# Mutating a nanobody against a response regulatory domain

The target is a response regulatory domain-containing protein from Alphaproteobacteria.

Target sequence: MSPDPVERAPTDRRHKIIMAVDDQAETLLLIQSFVESAGYAFIGARRGREAVTLTDRMVPRLILLDVQMPLIDGFETCRLLRTNPALKSVPIAFLTARKTAEDVTQGLSAGGNDFIVKPFDPDKLLERIDYWVNRRSR

Starting nanobody, numbered sequentially along the chain: QVQLVESGGGLVQAGDSLRLSCAASGRTSSVQIYGWFRQAPGKERERVASILGSGSATDYADSVKGRFTISRDNAKRTLYLQMNTLKPEDTAVYYCAAFAEGDRDYWGQGTQVTVSS

Structure prediction before any mutation:
Amino acid sequence: MSPDPVERAPTDRRHKIIMAVDDQAETLLLIQSFVESAGYAFIGARRGREAVTLTDRMVPRLILLDVQMPLIDGFETCRLLRTNPALKSVPIAFLTARKTAEDVTQGLSAGGNDFIVKPFDPDKLLERIDYWVNRRSR
Amino acid sequence: QVQLVESGGGLVQAGDSLRLSCAASGRTSSVQIYGWFRQAPGKERERVASILGSGSATDYADSVKGRFTISRDNAKRTLYLQMNTLKPEDTAVYYCAAFAEGDRDYWGQGTQVTVSS
């Protein structure tokens, strides 16, 4: 028996906030375009510290977190985010140029949940976003 | 470079409704999040409600969910807090806040809300 189509796909993406953290403004604009076109709300941060501050003001449904950033990197940012109890169950997916076994080990240790390889195929990015958003909504 | 001016506070009775307004001016295009905060005497300032600068999503403190609604009118550059079913514990100075890119925070001067039993 096929799953119910409603259970497979989100029925309402509105008001669900996707946060992206990436020091490259162009990458944030691209992700914003993808997720807002799909009906999600979006907030962007250019640095890890900014992401920590913003999550004190609004709790996102999913965080997309670039690994290579200046000052504090994505793994350190993830550790900081996980100190906030409100973010305990919020999925964090790393954005990376490559996915090595060492990176996976380090990301899981920092409290991350997924890895998405850059550059993005829009449809594949949205599939991963929908996956994590729907796990929380069930 | 964002200026915020609250209005609409006053004395009301428990169970009443009240709507706060916050007029925003200046470089509001850089604001990522608007919020309402409150501070009761002898207590720390606490977040009440937040809305994205785009208006596309909101978030509320548990103590006000279902009773308070944050909204924004982009044409008038005005933030609102609709407060229904007010309780004496809602008594506080209410502050409008804007959180802009680059970790820049802007605050209004506050408006007093007093809820008598």

Every structure and outcome here comes from computed predictions of the interface, not from measurement.

## Around target M58

The first candidate combines D59->S in the binder's CDR2 with D103->S in CDR3. Binder D59 rests against target M58, while D103 lies near the like-charged target E50. The variant is predicted to associate less readily than the parent sequence, here the starting nanobody, which is kept. S59 still meets target M58 and hydrogen-bonds to the backbone of target V59, but S103 has no stable partner. Binder Q32, S50 and L52 lose contacts, which may outweigh any relief from charge repulsion.

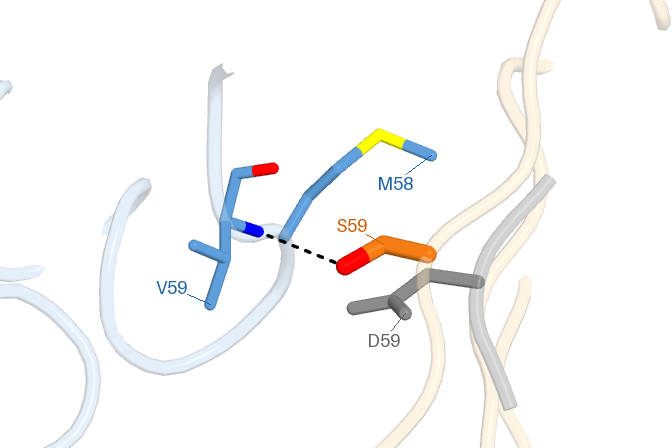
D59->S beside target M58 and V59, with the old side chain gray, the new one orange and target residues blue. Throughout, dashed lines are the polar contacts of just the one model drawn; the text counts only contacts that most of the models share.

Next come I33->Y in CDR1 and F99->D in CDR3. Binder I33 touches target I43 and M58, and F99 lies against target R57. The variant's predicted affinity falls sharply, and both mutations are dropped. No reliable binding position emerges. Tyrosine may crowd the hydrophobic patch, or aspartate may be a poor substitute for a ring against arginine.

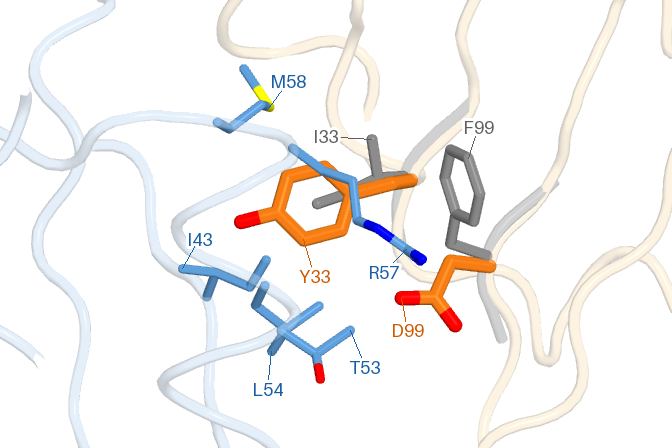
I33->Y and F99->D, laid onto the parent's pose near target I43, R57 and M58.

S50->D changes a CDR2 serine that hydrogen-bonds to the backbone of target R57 and touches target M58. It is worth a look because it severely impairs modelled binding, so serine stays. The variant cannot be placed with confidence. Aspartate normally cannot donate a hydrogen bond as the serine hydroxyl does, and burying its charge is probably costly.

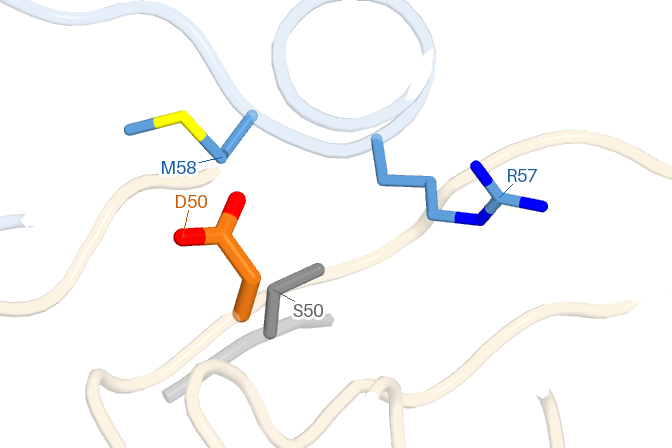
S50->D beside target R57 and M58.

D59->S now appears alone, again replacing the aspartate against target M58. The mutation compromises predicted affinity and is set aside. The bond to the backbone of target V59 reappears, but binder Q32 loses its bond to target G44, and S50 and L52 lose packing. This mutation could therefore account for the first candidate's decline, perhaps because aspartate helps seat the whole binder.

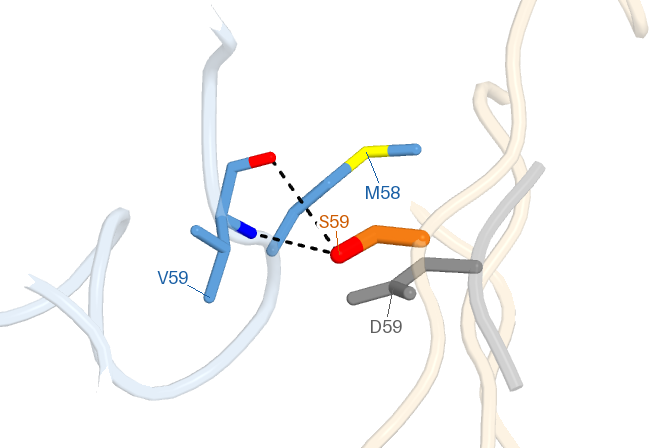
D59->S alone, with target M58 and V59.

I51->L and L52->F alter neighbors in CDR2. Binder I51 only grazes target M58, whereas L52 nestles among target I17, I43 and M58. The variant is expected to associate less readily than the parent sequence, which stands. L51 makes no lasting contact, and F52 keeps target I17 and M58 but misses I43. Despite gains elsewhere, binder Q32 also loses its hydrogen bond. The rigid ring may fit this patch less well, though either mutation could be responsible.

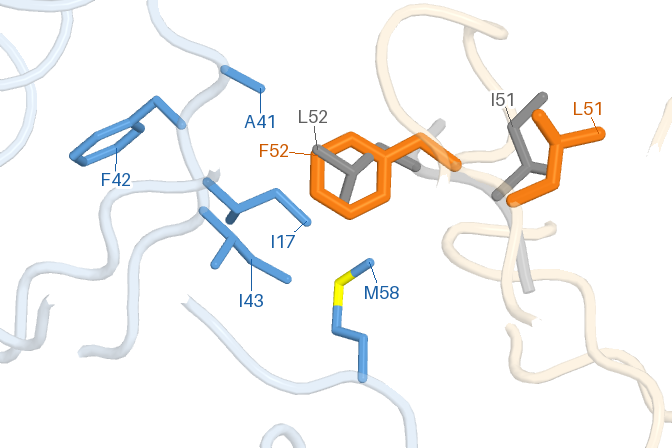
I51->L and L52->F near target I17, I43 and M58.

## Along the target helix from E50 to R57

E101->I replaces a CDR3 glutamate that has no consistent contact with the target. Predicted affinity increases, and this candidate becomes the parent sequence. I101 lies against target G44 and R46, while binder R47 and S56 gain hydrogen bonds to the backbones of target D56 and R14, respectively. Some CDR2 packing is lost. The benefit may come less from isoleucine itself than from removing a negative charge near target E50.

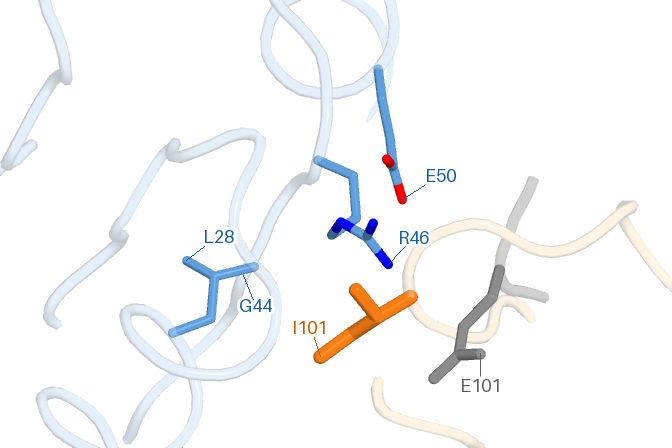
E101->I with target G44, R46 and E50.

I33->R and F99->D replace the isoleucine now touching target I43, L54 and M58 and the ring against target R57. The pair deserves attention because it greatly impairs predicted binding, and neither is kept. The binder shifts: R33 retains only target I43, D99 finds no regular partner, and binder S50 loses its hydrogen bond. Although aspartate could in principle pair with target R57, this surface seems to prefer nonpolar side chains at one or both positions.

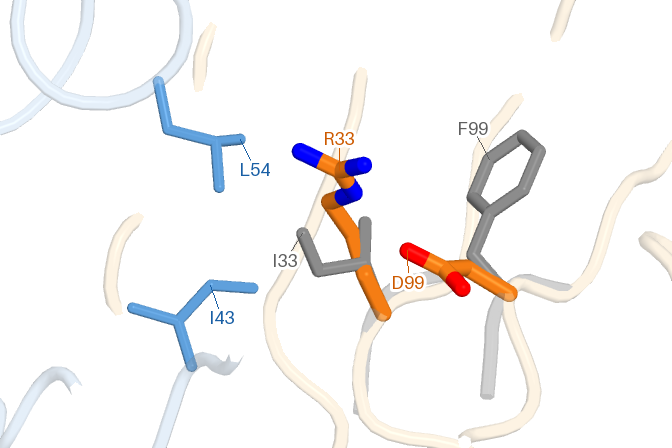
I33->R and F99->D near target I43 and L54, with the parent laid onto the new pose.

F99->K and D105->E both face target R57, which binder F99 leans against and D105 holds in a salt bridge. The mutations badly compromise computed affinity, leaving the parent sequence unchanged. There is no dependable model of the complex. Lysine may repel the arginine, and the longer glutamate may misalign the salt bridge, but their effects cannot be separated.

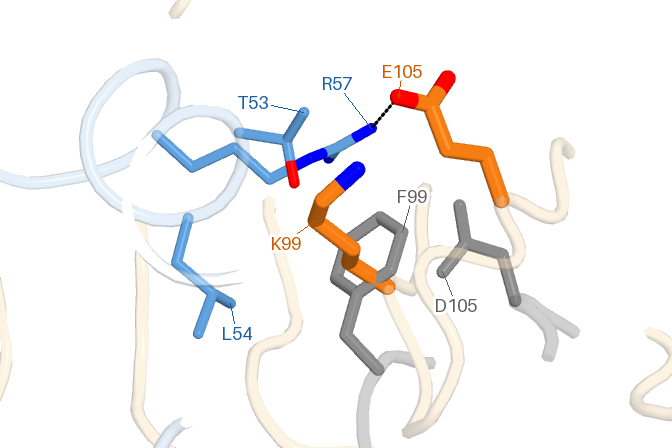
F99->K and D105->E beside target T53, L54 and R57.

A100->V enlarges a CDR3 alanine that just brushes target E50. The variant is predicted to associate less readily than the parent sequence and is discarded. V100 has no steady partner. Some CDR2 packing is gained, but binder Q32 and R47 lose hydrogen bonds and L52 leaves target I17. A branched side chain may reshape the loop and disturb the interface indirectly.

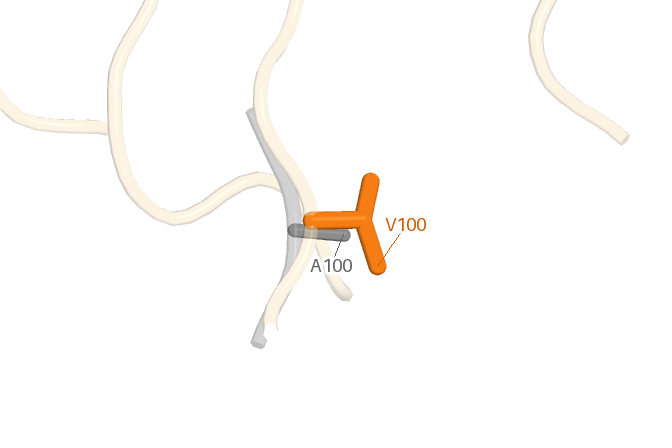
A100->V, with the parent laid onto the new pose and no target residue close enough to draw.

S50->V replaces the binder serine bonded to the backbone of target R57. Expected affinity decreases, so serine is retained. V50 contacts target M58, and binder R47 moves its hydrogen bond from the backbone of target D56 to that of R57. Nonpolar packing apparently does not make up for the small hydroxyl group.

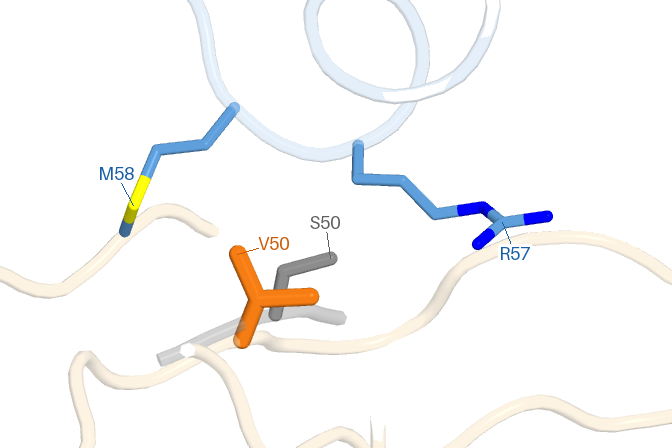
S50->V beside target R57 and M58.

## CDR2 between target R14 and V59

S56->W and A57->G arrive together. Binder S56 touches target R14 and hydrogen-bonds to its backbone, while its own backbone bonds to target H15. Binder A57 rests on target I17. The pair merits a look because it improves modelled binding, and it enters the parent sequence.

The binder repositions, with W56 against target R14 and G57 skimming the nearby surface. Binder T58 gains a backbone-to-backbone hydrogen bond with target H15, although binder Q32 and R47 lose their bonds. Tryptophan offers arginine a broad aromatic face, and glycine may let the backbones approach, but neither can be credited alone.

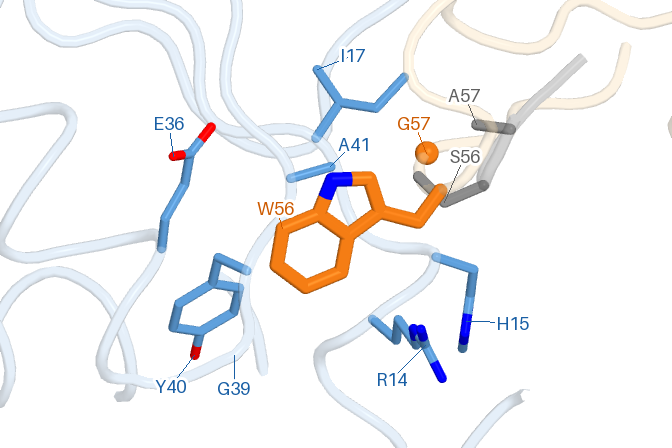
S56->W and A57->G near target R14, H15, I17 and A41.

G55->S in CDR2 and A100->S in CDR3 change residues that currently have no stable target contact. The mutations boost predicted affinity, and both are carried forward. S55 only grazes target A41, and S100 still lacks a partner, so their own contacts do not explain the gain. Binder I101 now settles against target E50, T53 and L54, suggesting that one or both serines adjust how the loops sit.

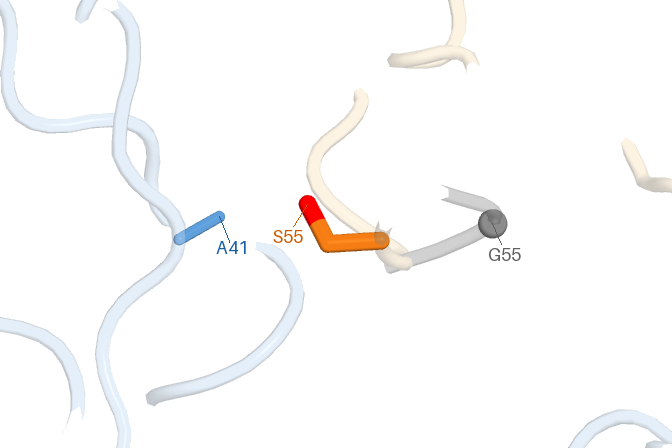
G55->S beside target A41.

D59->K reverses the charge of a binder residue that now touches target M58 and V59 and hydrogen-bonds to the latter's backbone. The variant is predicted to associate far less readily than the parent sequence, so aspartate remains. No trustworthy arrangement is found. A long, positive side chain may be unwelcome on a surface bearing target R14 and R57, and the earlier serine result also suggests that aspartate's charge or shape matters.

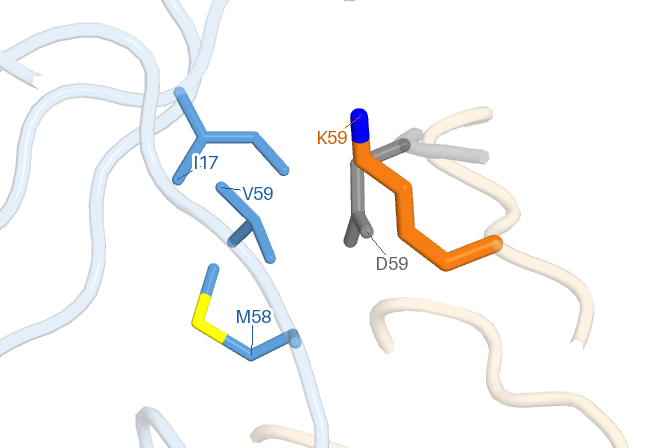
D59->K near target I17, M58 and V59.

S50->K replaces the serine that bonds to the backbone of target R57 and once again touches target M58. Computed affinity drops steeply, and the candidate is set aside. Its placement on the target is uncertain. Taken with aspartate and valine, lysine suggests a tight site suited to a small, neutral hydrogen-bond donor.

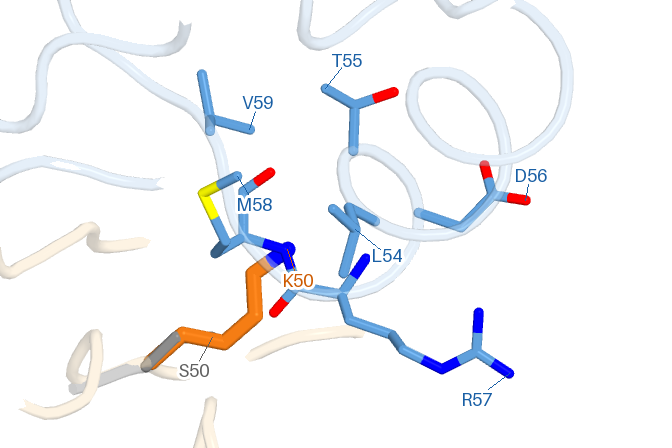
S50->K, laid onto the parent's pose near target D56, R57 and M58.

## The CDR2 and CDR3 flanks

G57->A and F99->L change the binder glycine whose backbone pairs with that of target R14 and the ring against target R57. The combination is instructive because it impairs predicted binding, and the parent sequence stays. A57 meets target I17, and L99 still reaches target R57. Binder T58 gains contacts with target H15, while W56 loses its bond to that histidine. The added methyl may alter the backbone pairing, or leucine may cover the arginine less well than a flat ring.

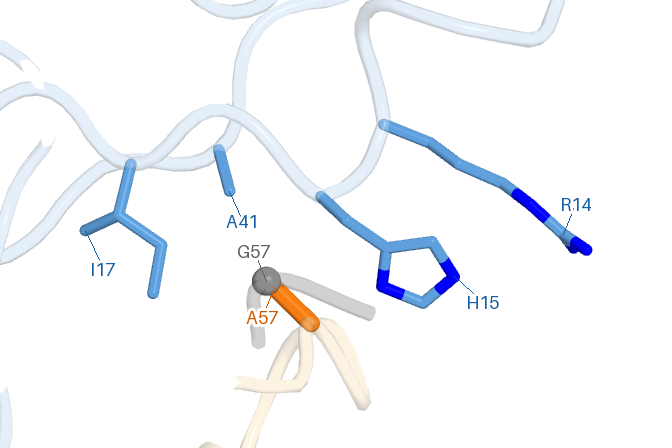
G57->A near target R14, H15, I17 and A41.

S55->K and D105->T replace a serine that brushes target A41 and the aspartate salt-bridged to target R57. The mutations heavily compromise expected affinity and are not adopted. K55 scarcely reaches target E36, T105 hydrogen-bonds to target R57, and binder F99 gains contact with target T53 and L54. Losing the salt bridge is a plausible cause, though the added lysine may contribute.

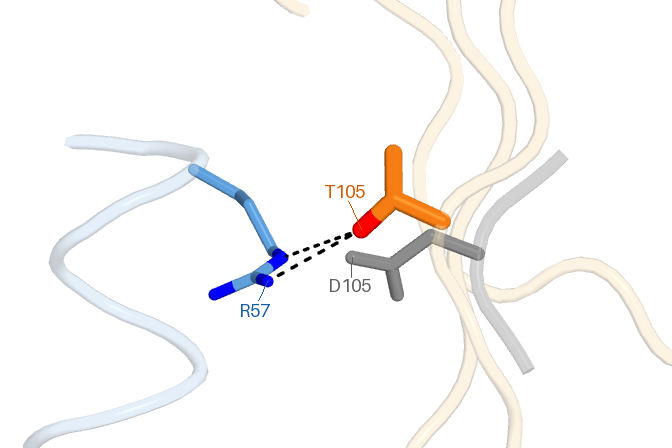
D105->T beside target R57.

I101->N puts a neutral, polar side chain in place of the isoleucine against target E50, T53 and L54. The variant is predicted to associate about as readily as the parent sequence, which keeps isoleucine. N101 only skims target E50, and binder Q32 regains contact with target I43. Since the packing seems dispensable, the earlier gain at this position may mostly reflect the removal of glutamate.

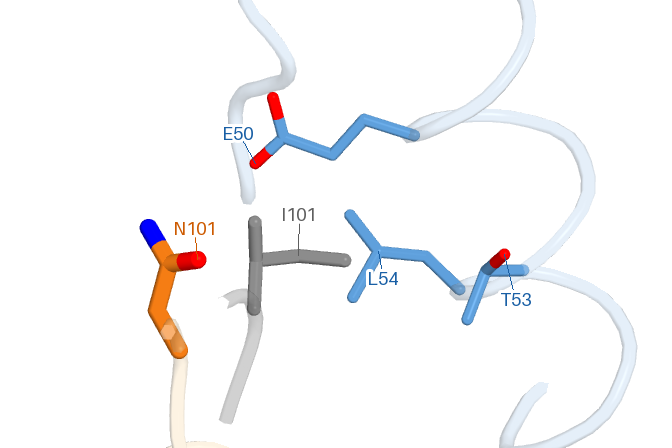
I101->N beside target E50, T53 and L54.

## The whole interface

The best design carries G55->S, S56->W, A57->G, A100->S and E101->I. It is predicted to bind far better than the starting nanobody, and its interface is modelled with confidence.

Final sequence: QVQLVESGGGLVQAGDSLRLSCAASGRTSSVQIYGWFRQAPGKERERVASILGSSWGTDYADSVKGRFTISRDNAKRTLYLQMNTLKPEDTAVYYCAAFSIGDRDYWGQGTQVTVSS

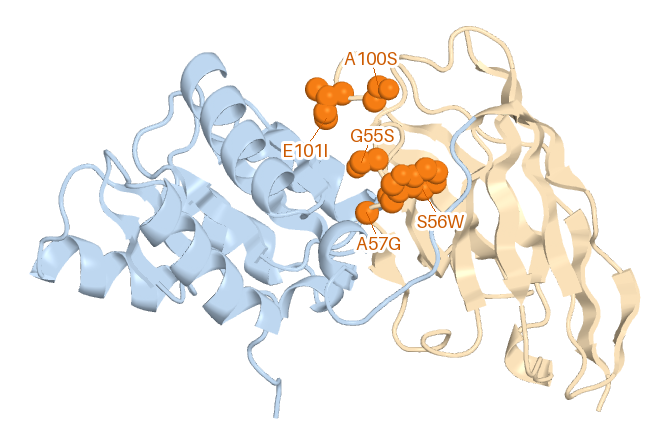
The final complex, with the target pale blue, the binder pale orange and side chains that differ from the start as orange spheres.

The predictions favor a binder that surrounds target R57, with a small hydroxyl at binder position 50 for its backbone, an aromatic ring at 99 for its side chain and an aspartate at 105 for its charge. Beside these, aliphatic binder I33 and L52 cover the hydrophobic patch of target I17, I43 and M58, and binder D59 meets target M58 and V59. At target R14 and H15, the favored combination is binder W56 followed by G57, with binder G57 and T58 pairing backbone to backbone with the target. Binder position 100 appears to suit a small residue and 101 an uncharged one.

Single mutations support the preferences at binder positions 50, 59, 100 and 101, while the rest are inferred from contacts and paired changes. The predictions disfavor charge or branching at binder position 50, serine or lysine at 59, valine at 100 and glutamate at 101. They also weigh against combinations that put charge at 33 or 99 or give up the salt bridge to target R57.